The target is 6-carboxy-5,6,7,8-tetrahydropterin synthase from Allofrancisella guangzhouensis.

Target sequence: MNLNSLSTVIELFREDMKFSAAHFTIFSETQRECLHGHNFQVYAIITAPVIGNNLSFDYTICRKEILNLCYSLNERCLMPSKSPYLKIEKQHRCYMIKFDKTKFVLPEEDVLLLPIKNITTEGLAQWFVKTIASNKDFYGLEDAEILTIKIATAPGQYASATVLLKEFN

Starting binder: SREFPRMAVLLLVVYVDHEDELSAEDRQELRELLRAFRDAKNEREAIQVAQEIAEFYERHGIDDDYEGHFFEDLAEFLRRLAQ

Predicted complex (target, then binder):
Amino acid sequence: MNLNSLSTVIELFREDMKFSAAHFTIFSETQRECLHGHNFQVYAIITAPVIGNNLSFDYTICRKEILNLCYSLNERCLMPSKSPYLKIEKQHRCYMIKFDKTKFVLPEEDVLLLPIKNITTEGLAQWFVKTIASNKDFYGLEDAEILTIKIATAPGQYASATVLLKEFN
Amino acid sequence: SREFPRMAVLLLVVYVDHEDELSAEDRQELRELLRAFRDAKNEREAIQVAQEIAEFYERHGIDDDYEGHFFEDLAEFLRRLAQ
Repeated sequence: MNLNSLSTVIELFREDMKFSAAHFTIFSETQRECLHGHNFQVYAIITAPVIGNNLSFDYTICRKEILNLCYSLNERCLMPSKSPYLKIEKQHRCYMIKFDKTKFVLPEEDVLLLPIKNITTEGLAQWFVKTIASNKDFYGLEDAEILTIKIATAPGQYASATVLLKEFN
Repeated sequence: SREFPRMAVLLLVVYVDHEDELSAEDRQELRELLRAFRDAKNEREAIQVAQEIAEFYERHGIDDDYEGHFFEDLAEFLRRLAQ
């Protein structure tokens, strides 16, 4: 490691980095929560090298695009398209979502499918961090080293996911 | 409108699901298209870039509706943006 190579941690703990969404957690082939909603608060923690004169990378794009990612989930019913316990079909501008002996029929515009197995706080944090890291150029993070996404459904209750950005090319 | 950020999410999700099927050079091309979609100056430009992204996926054999939902949503979204 270069002895003159320093890194700075930038924490984006902004009130506006949030979304309200409906979901349920699935526990088994026959047990799930009832559909309900949360206000999800999102935090981003970015480690980047110092670039001289006590400056670090410009996080303007990252901040804006993470806000946009939050907005895209806002006012949506989040459904896990990779769940082995749901059958999801799209018919006539509606999603038909079957779990065990029950079903939902929801307008397509109210639903957002996420390619994860369960809409949990941990699953959302993992999805956020992977989506951003796999698209680090889009998020203006080409020069960043480490990304952590923290998601909370209540004050003091967080799930986090962390990746080394150099492992995403 | 809120449709634009939703479209961006859909495009990013397809990339996450298929990135390991692409060479480094092809991933770079797609990243440039996604950046152009992000930076589009108006709806007309955004539609054109989204169509280029759809054509990119088709050329690489990612033109089937791999989950039964995404490419239908993309096609409908592009039609709405064109109006």

All structures and effects here are computed, and none is confirmed by experiment.

## Trial 1

Binder Arg38 lies against target Ile61, Glu65 and Phe138, while Glu72 grazes target Lys90. Do p.Arg38Lys and p.Glu72Arg improve predicted affinity over the starting binder?

Result: No, it is poorer. No reliable pose emerges. Lysine keeps the charge but may not replace arginine's hydrogen bond to the Phe138 backbone.

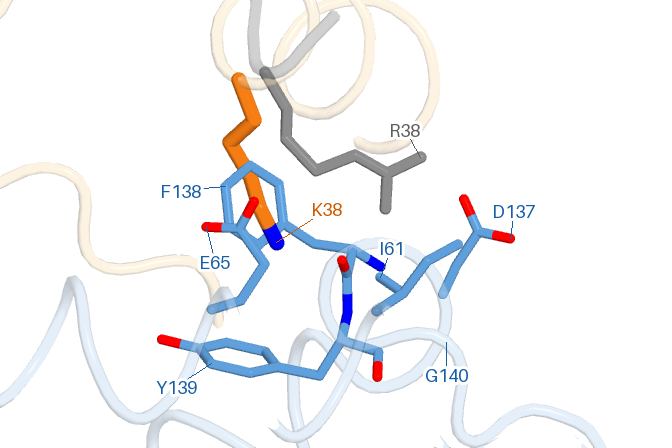
p.Arg38Lys overlaid near target Glu65 and Phe138, with the old side chain gray, the new orange and target residues blue. Each close-up shows one of several predicted models, with close polar atoms joined by dashes; a bond that most other predictions lack is treated as absent in the text.

## Trial 2

Binder Arg6 touches target Ser72, Glu72 grazes Lys90, and Asp73 and Glu76 form salt bridges with target Lys90 and Arg93. Is predicted binding lower or higher after p.Arg6Leu, p.Glu72Leu, p.Asp73Glu and p.Glu76Arg?

Result: Lower, with uncertain placement. Reversing the charge facing Arg93 may contribute.

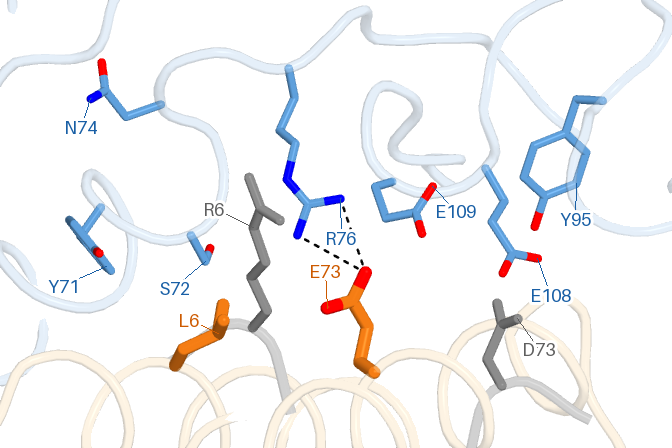
p.Arg6Leu and p.Asp73Glu near target Ser72, Arg76 and Glu108.

## Trial 3

Binder Pro5 brushes target Asn68 and Ser72, Val13 meets Pro115, His69 meets Lys90 and Tyr95, and Glu67 lacks a steady partner. Would p.Pro5Arg, p.Val13Gln, p.Glu67Leu and p.His69Arg make predicted binding better or worse?

Result: Better, and this becomes the working design. Gln13 hydrogen-bonds to target Trp127 and Thr131, and Arg69 to the backbone of Glu108 and Val111. Arg5 and Leu67 add little contact, so the new hydrogen bonds plausibly explain the gain.

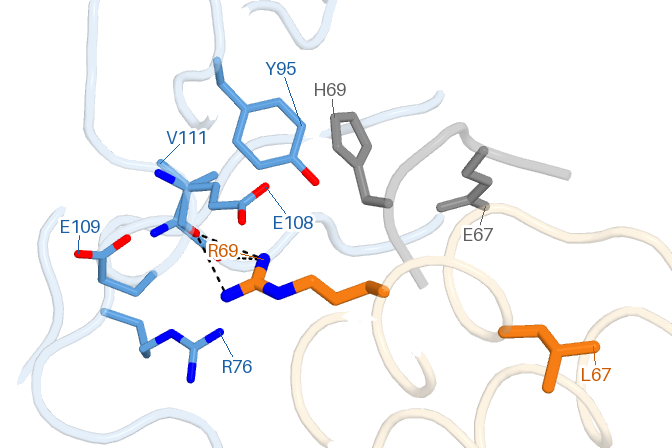
p.His69Arg and p.Glu67Leu overlaid near target Glu108 and Val111.

## Trial 4

Binder Tyr15 rests on target Ser134 and Asn135, and Arg38 now bonds to the backbone of both Asp137 and Phe138. Do p.Tyr15Leu and p.Arg38Val cost any predicted binding?

Result: Yes, binding is lost. Leu15 only skims its partners, and Val38 retains just its packing on Phe138. Both side chains probably reach too little of the target.

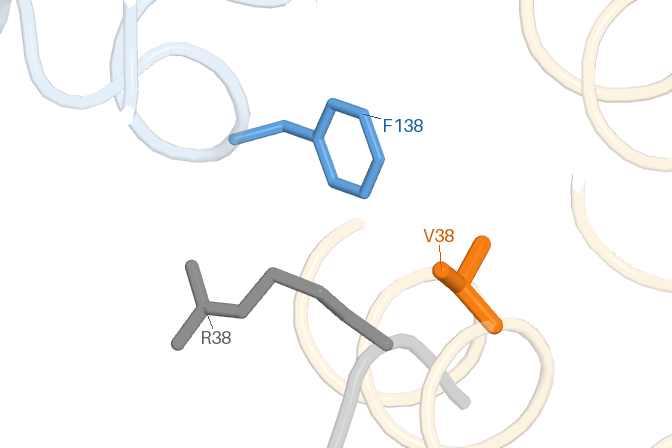
p.Arg38Val overlaid beside target Phe138.

## Trial 5

Binder Arg6 and Val9 contact target Ser72, Leu10 grazes Leu112, and Gln13 bonds to Trp127 and Thr131. Do p.Arg6Gln, p.Val9Pro, p.Leu10Arg and p.Gln13Arg enhance predicted affinity?

Result: No, it is greatly diminished, and no dependable pose remains. Proline lacks the backbone hydrogen that helices rely on, so it may distort the first helix.

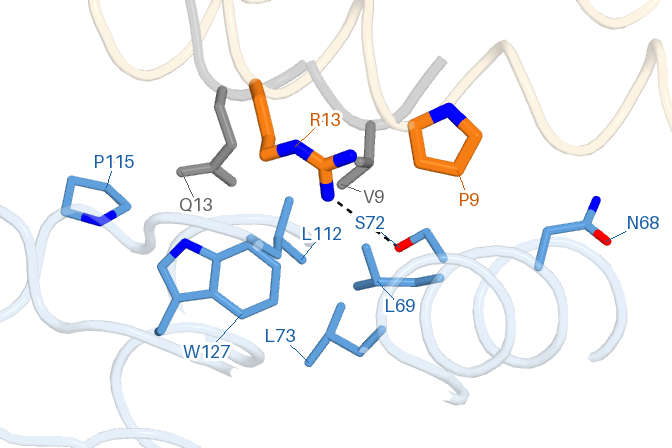
p.Gln13Arg and p.Val9Pro near target Ser72 and Trp127.

## Trial 6

Binder Arg2 touches target Tyr71 and pairs with Glu75, while Leu12 nestles against Asn135, Phe138 and Tyr139. Do p.Arg2Gln and p.Leu12Pro give better predicted affinity than the working design?

Result: No, far poorer. The model cannot place the binder reliably. Losing a salt bridge and a well-packed leucine could both matter.

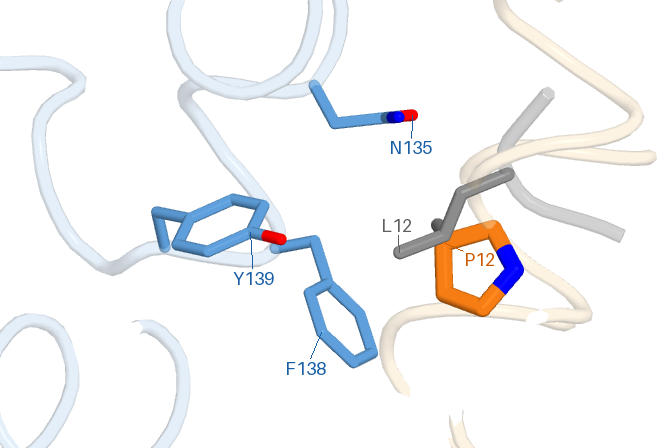
p.Leu12Pro beside target Asn135, Phe138 and Tyr139.

## Trial 7

Binder Val16 contacts target Lys130 and Ser134, and Glu76 pairs with Arg93. Arg5 lightly touches target Asn68 and Ser72, as Leu34 does Asn135 and Phe138. Is predicted binding lower or higher after p.Arg5Lys, p.Val16Ile, p.Leu34Thr and p.Glu76Tyr?

Result: Lower, without a trustworthy pose. Tyrosine cannot keep the Arg93 salt bridge, which is one possible cause.

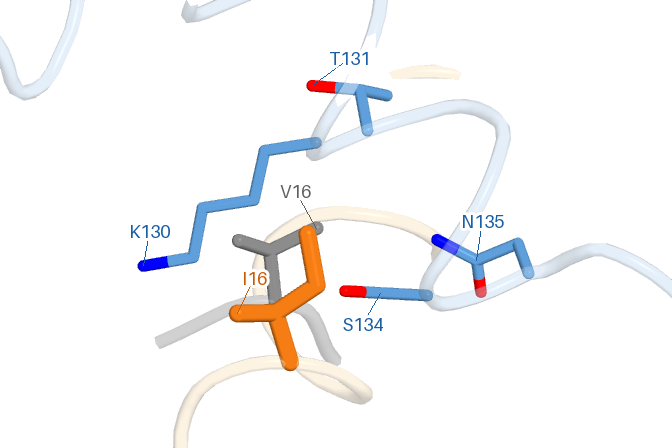
p.Val16Ile near target Lys130 and Ser134.

## Trial 8

Binder Leu12 and Arg38 both lean on target Phe138. Would a variant with p.Leu12Tyr and p.Arg38Lys be expected to bind better or worse?

Result: Much worse, and its placement is unresolved. Tyrosine may crowd the target's aromatic rings, while lysine offers fewer ways to hydrogen-bond.

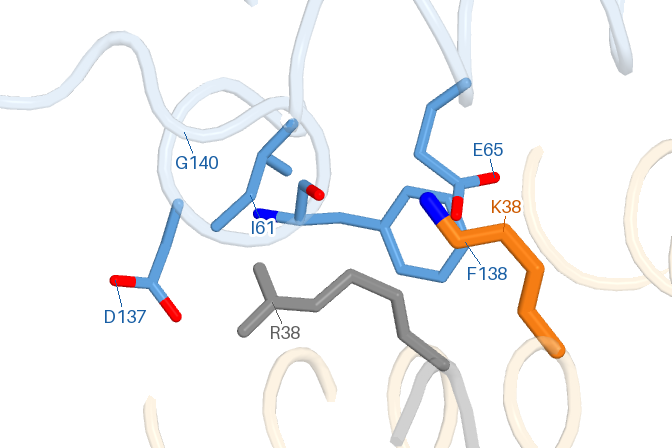
p.Arg38Lys overlaid near target Asp137 and Phe138.

## Trial 9

Neither binder Ala8 nor Asp73 holds a steady target contact in the working design. Do p.Ala8Lys and p.Asp73Arg cost anything in predicted binding?

Result: No, they bring a large gain, and both join the working design. Lys8 forms a salt bridge with target Glu65. Binder Val9 adds packing on target Leu69, and Leu12's backbone bonds to Asn135. Since Arg73 sits near the like-charged target Arg76, Lys8 seems the likelier contributor, though neither is tested alone.

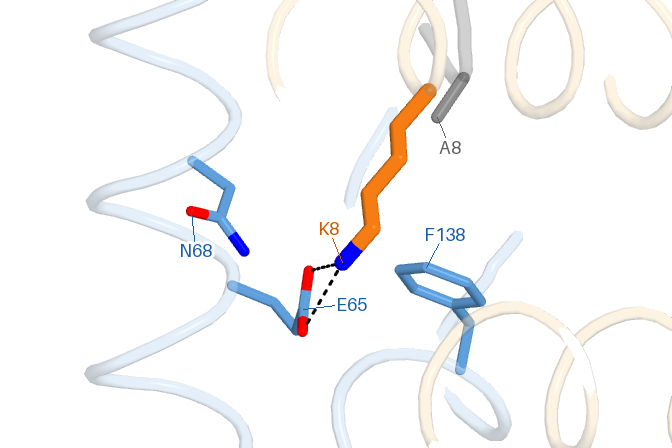
p.Ala8Lys near target Glu65, Asn68 and Phe138.

## Trial 10

Binder Leu12 sits against target Asn135, Phe138 and Tyr139, and Glu72 pairs with Lys90. Val16 skims the target around Ser134, and Arg69 around Tyr95. Do p.Leu12Pro, p.Val16Ala, p.Arg69Gln and p.Glu72Ala enhance predicted affinity?

Result: No, it is diminished. Ala16 packs on Ser134, but Pro12 loses Tyr139 and the Asn135 hydrogen bond. Gln69 and Ala72 disengage, and binder Lys8's salt bridge disappears. These losses probably add up.

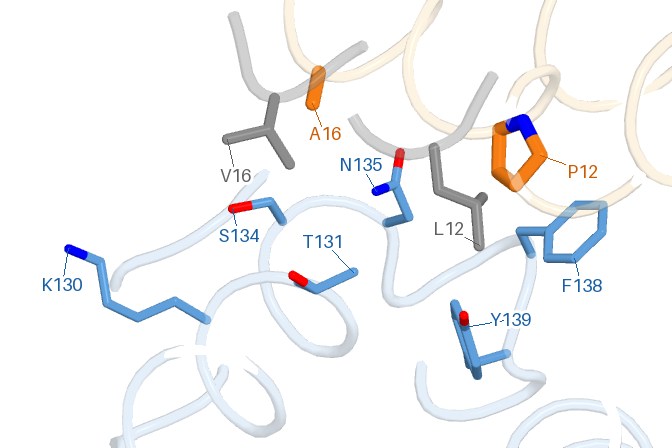
p.Leu12Pro and p.Val16Ala near target Ser134, Asn135 and Phe138.

## Trial 11

Binder Arg6 lies along target Tyr71 and Arg76 and bonds to the Asn74 backbone, while Arg38 holds the backbone of Asp137 and Phe138. Do p.Arg6Gln and p.Arg38Ser improve predicted affinity?

Result: No, it is far poorer, with no credible pose. The shorter, neutral replacements likely cannot sustain this combination of packing and hydrogen bonding.

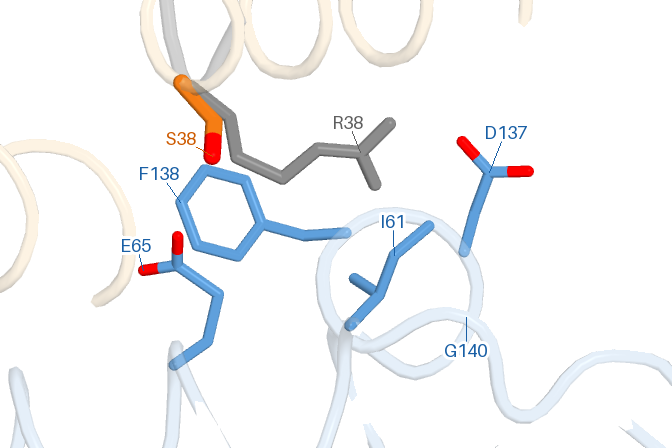
p.Arg38Ser overlaid near target Glu65, Asp137 and Phe138.

## Trial 12

Binder Tyr15 rests on target Ser134 and Asn135, Val16 and Glu19 graze Ser134, and Arg31 touches Asp137. Is predicted binding lower or higher after p.Tyr15Leu, p.Val16Met, p.Glu19Lys and p.Arg31Lys?

Result: Much lower, despite new contacts. Met16 packs on target Lys130, Thr131 and Ser134, Lys19 bonds to target backbone, and Lys31 pairs with Glu142. However, Leu15 hardly engages, and binder Leu12 and Gln13 lose their bonds to target Asn135 and Trp127, which may matter more.

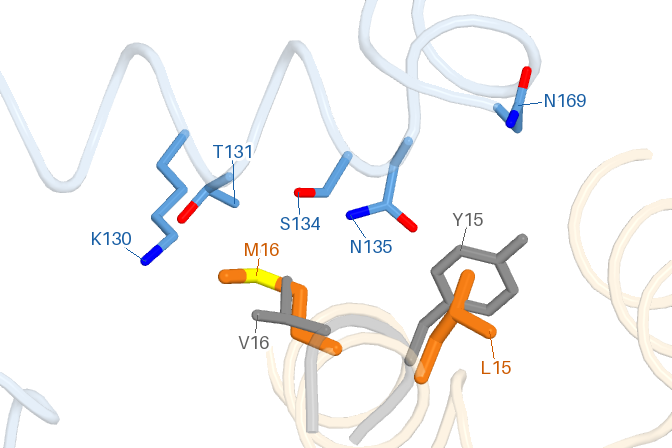
p.Val16Met and p.Tyr15Leu near target Lys130, Ser134 and Asn135.

## Trial 13

Binder Gln13 bonds to target Trp127 and Thr131, and Glu76 pairs with Arg93. Would p.Gln13Tyr and p.Glu76Trp make predicted binding better or worse?

Result: Far worse. Tyr13 packs on target Leu112 and Trp127 and bonds to Ser72 instead, while Trp76 finds no steady partner. Aromatic bulk apparently fails to replace the original polar contacts.

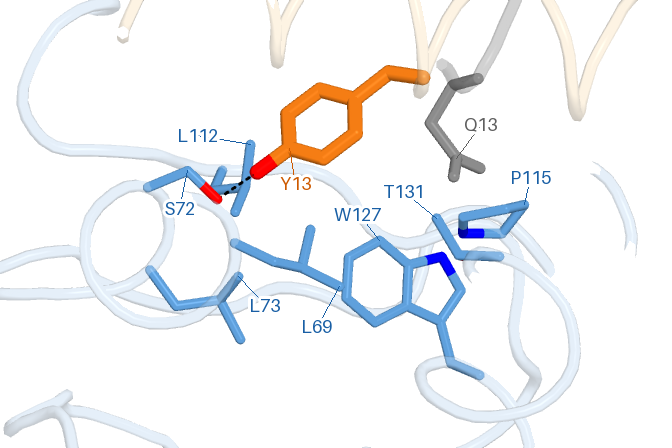
p.Gln13Tyr near target Ser72, Leu112 and Trp127.

## Trial 14

Binder Arg5 now engages target Asn68 and Tyr71, Arg27 brushes Asn169, Arg38 holds Asp137 and Phe138, and Arg73 neighbors Arg76. Do p.Arg5Gly, p.Arg27Lys, p.Arg38Pro and p.Arg73Met cost predicted binding?

Result: Yes, a great deal, and the pose becomes unreliable. Glycine and proline remove contacting side chains and may also destabilize their helices.

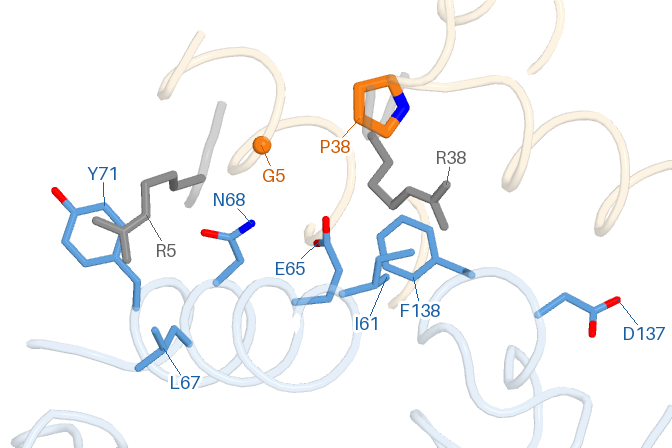
p.Arg38Pro and p.Arg5Gly near target Asn68, Tyr71 and Phe138.

## Trial 15

Binder Leu10 grazes target Leu112, and Tyr15 rests on Ser134 and Asn135. Do p.Leu10Val and p.Tyr15Phe enhance predicted affinity?

Result: No, it is sharply diminished. Val10 loses contact, Phe15 loosens, and binder Arg31 leaves target Asp137. Tyrosine's hydroxyl may suit this polar patch, but these modest changes hardly explain so large a drop.

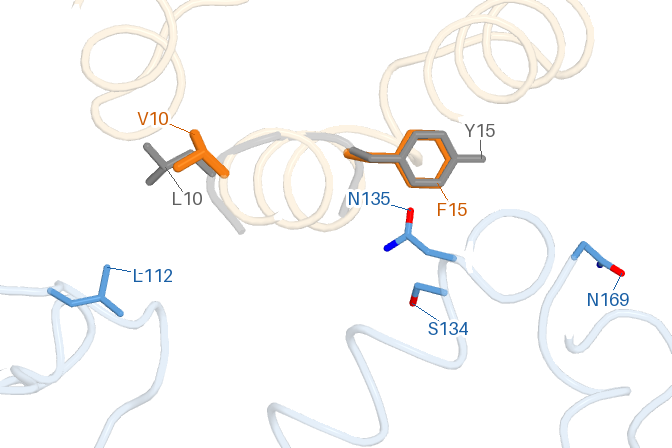
p.Tyr15Phe and p.Leu10Val near target Leu112, Ser134 and Asn135.

## Trial 16

Binder Lys8 pairs with target Glu65, and Leu12 fits against Asn135, Phe138 and Tyr139. Do p.Lys8Leu and p.Leu12Ile give better predicted affinity?

Result: No, far poorer, with no settled pose. Leucine cannot form the salt bridge, and isoleucine, branching closer to the backbone, may fit less well.

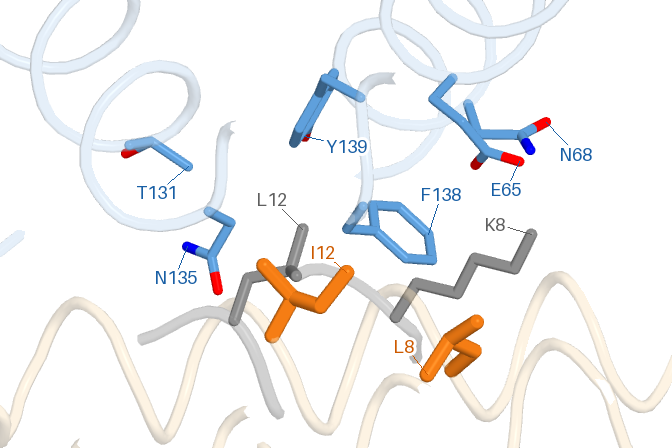
p.Leu12Ile and p.Lys8Leu near target Glu65, Phe138 and Tyr139.

## What the target wants

The best design comes from trial 9 and carries p.Pro5Arg, p.Ala8Lys, p.Val13Gln, p.Glu67Leu, p.His69Arg and p.Asp73Arg. Its interface is modelled confidently, and its predicted binding far exceeds the starting binder's.

Final binder: SREFRRMKVLLLQVYVDHEDELSAEDRQELRELLRAFRDAKNEREAIQVAQEIAEFYERHGIDDDYLGRFFERLAEFLRRLAQ

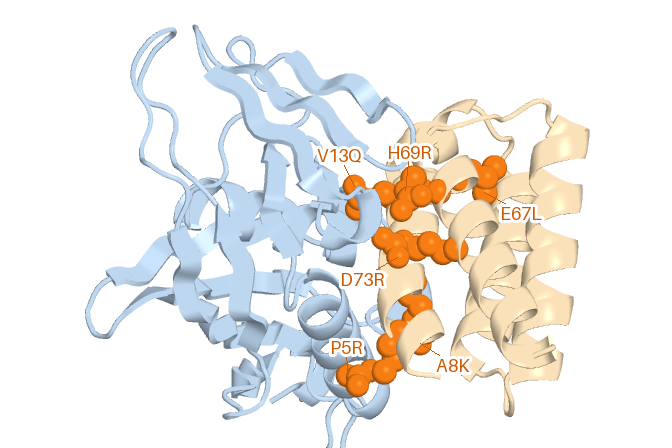
The final complex, with the target pale blue, the binder pale orange and changed side chains as orange spheres.

Every trial combines mutations, so preferences at single positions are inferences. Along the binder's first helix, the predictions favor arginines at 5 and 6 against target Tyr71, and a positive charge at 8 for Glu65. They also favor Val9 against target Leu69 and Trp127, Leu12 against Phe138 and Tyr139, Gln13 bonding to Trp127 and Thr131, and Tyr15 over Ser134 and Asn135.

Elsewhere, they favor binder Arg38, which both packs and bonds to target backbone, and glutamates at 72 and 76 facing target Lys90 and Arg93. They argue against proline in the contacting helices, aromatic bulk at 12 or 13, and assuming that conservative swaps at 12, 15 or 38 are harmless.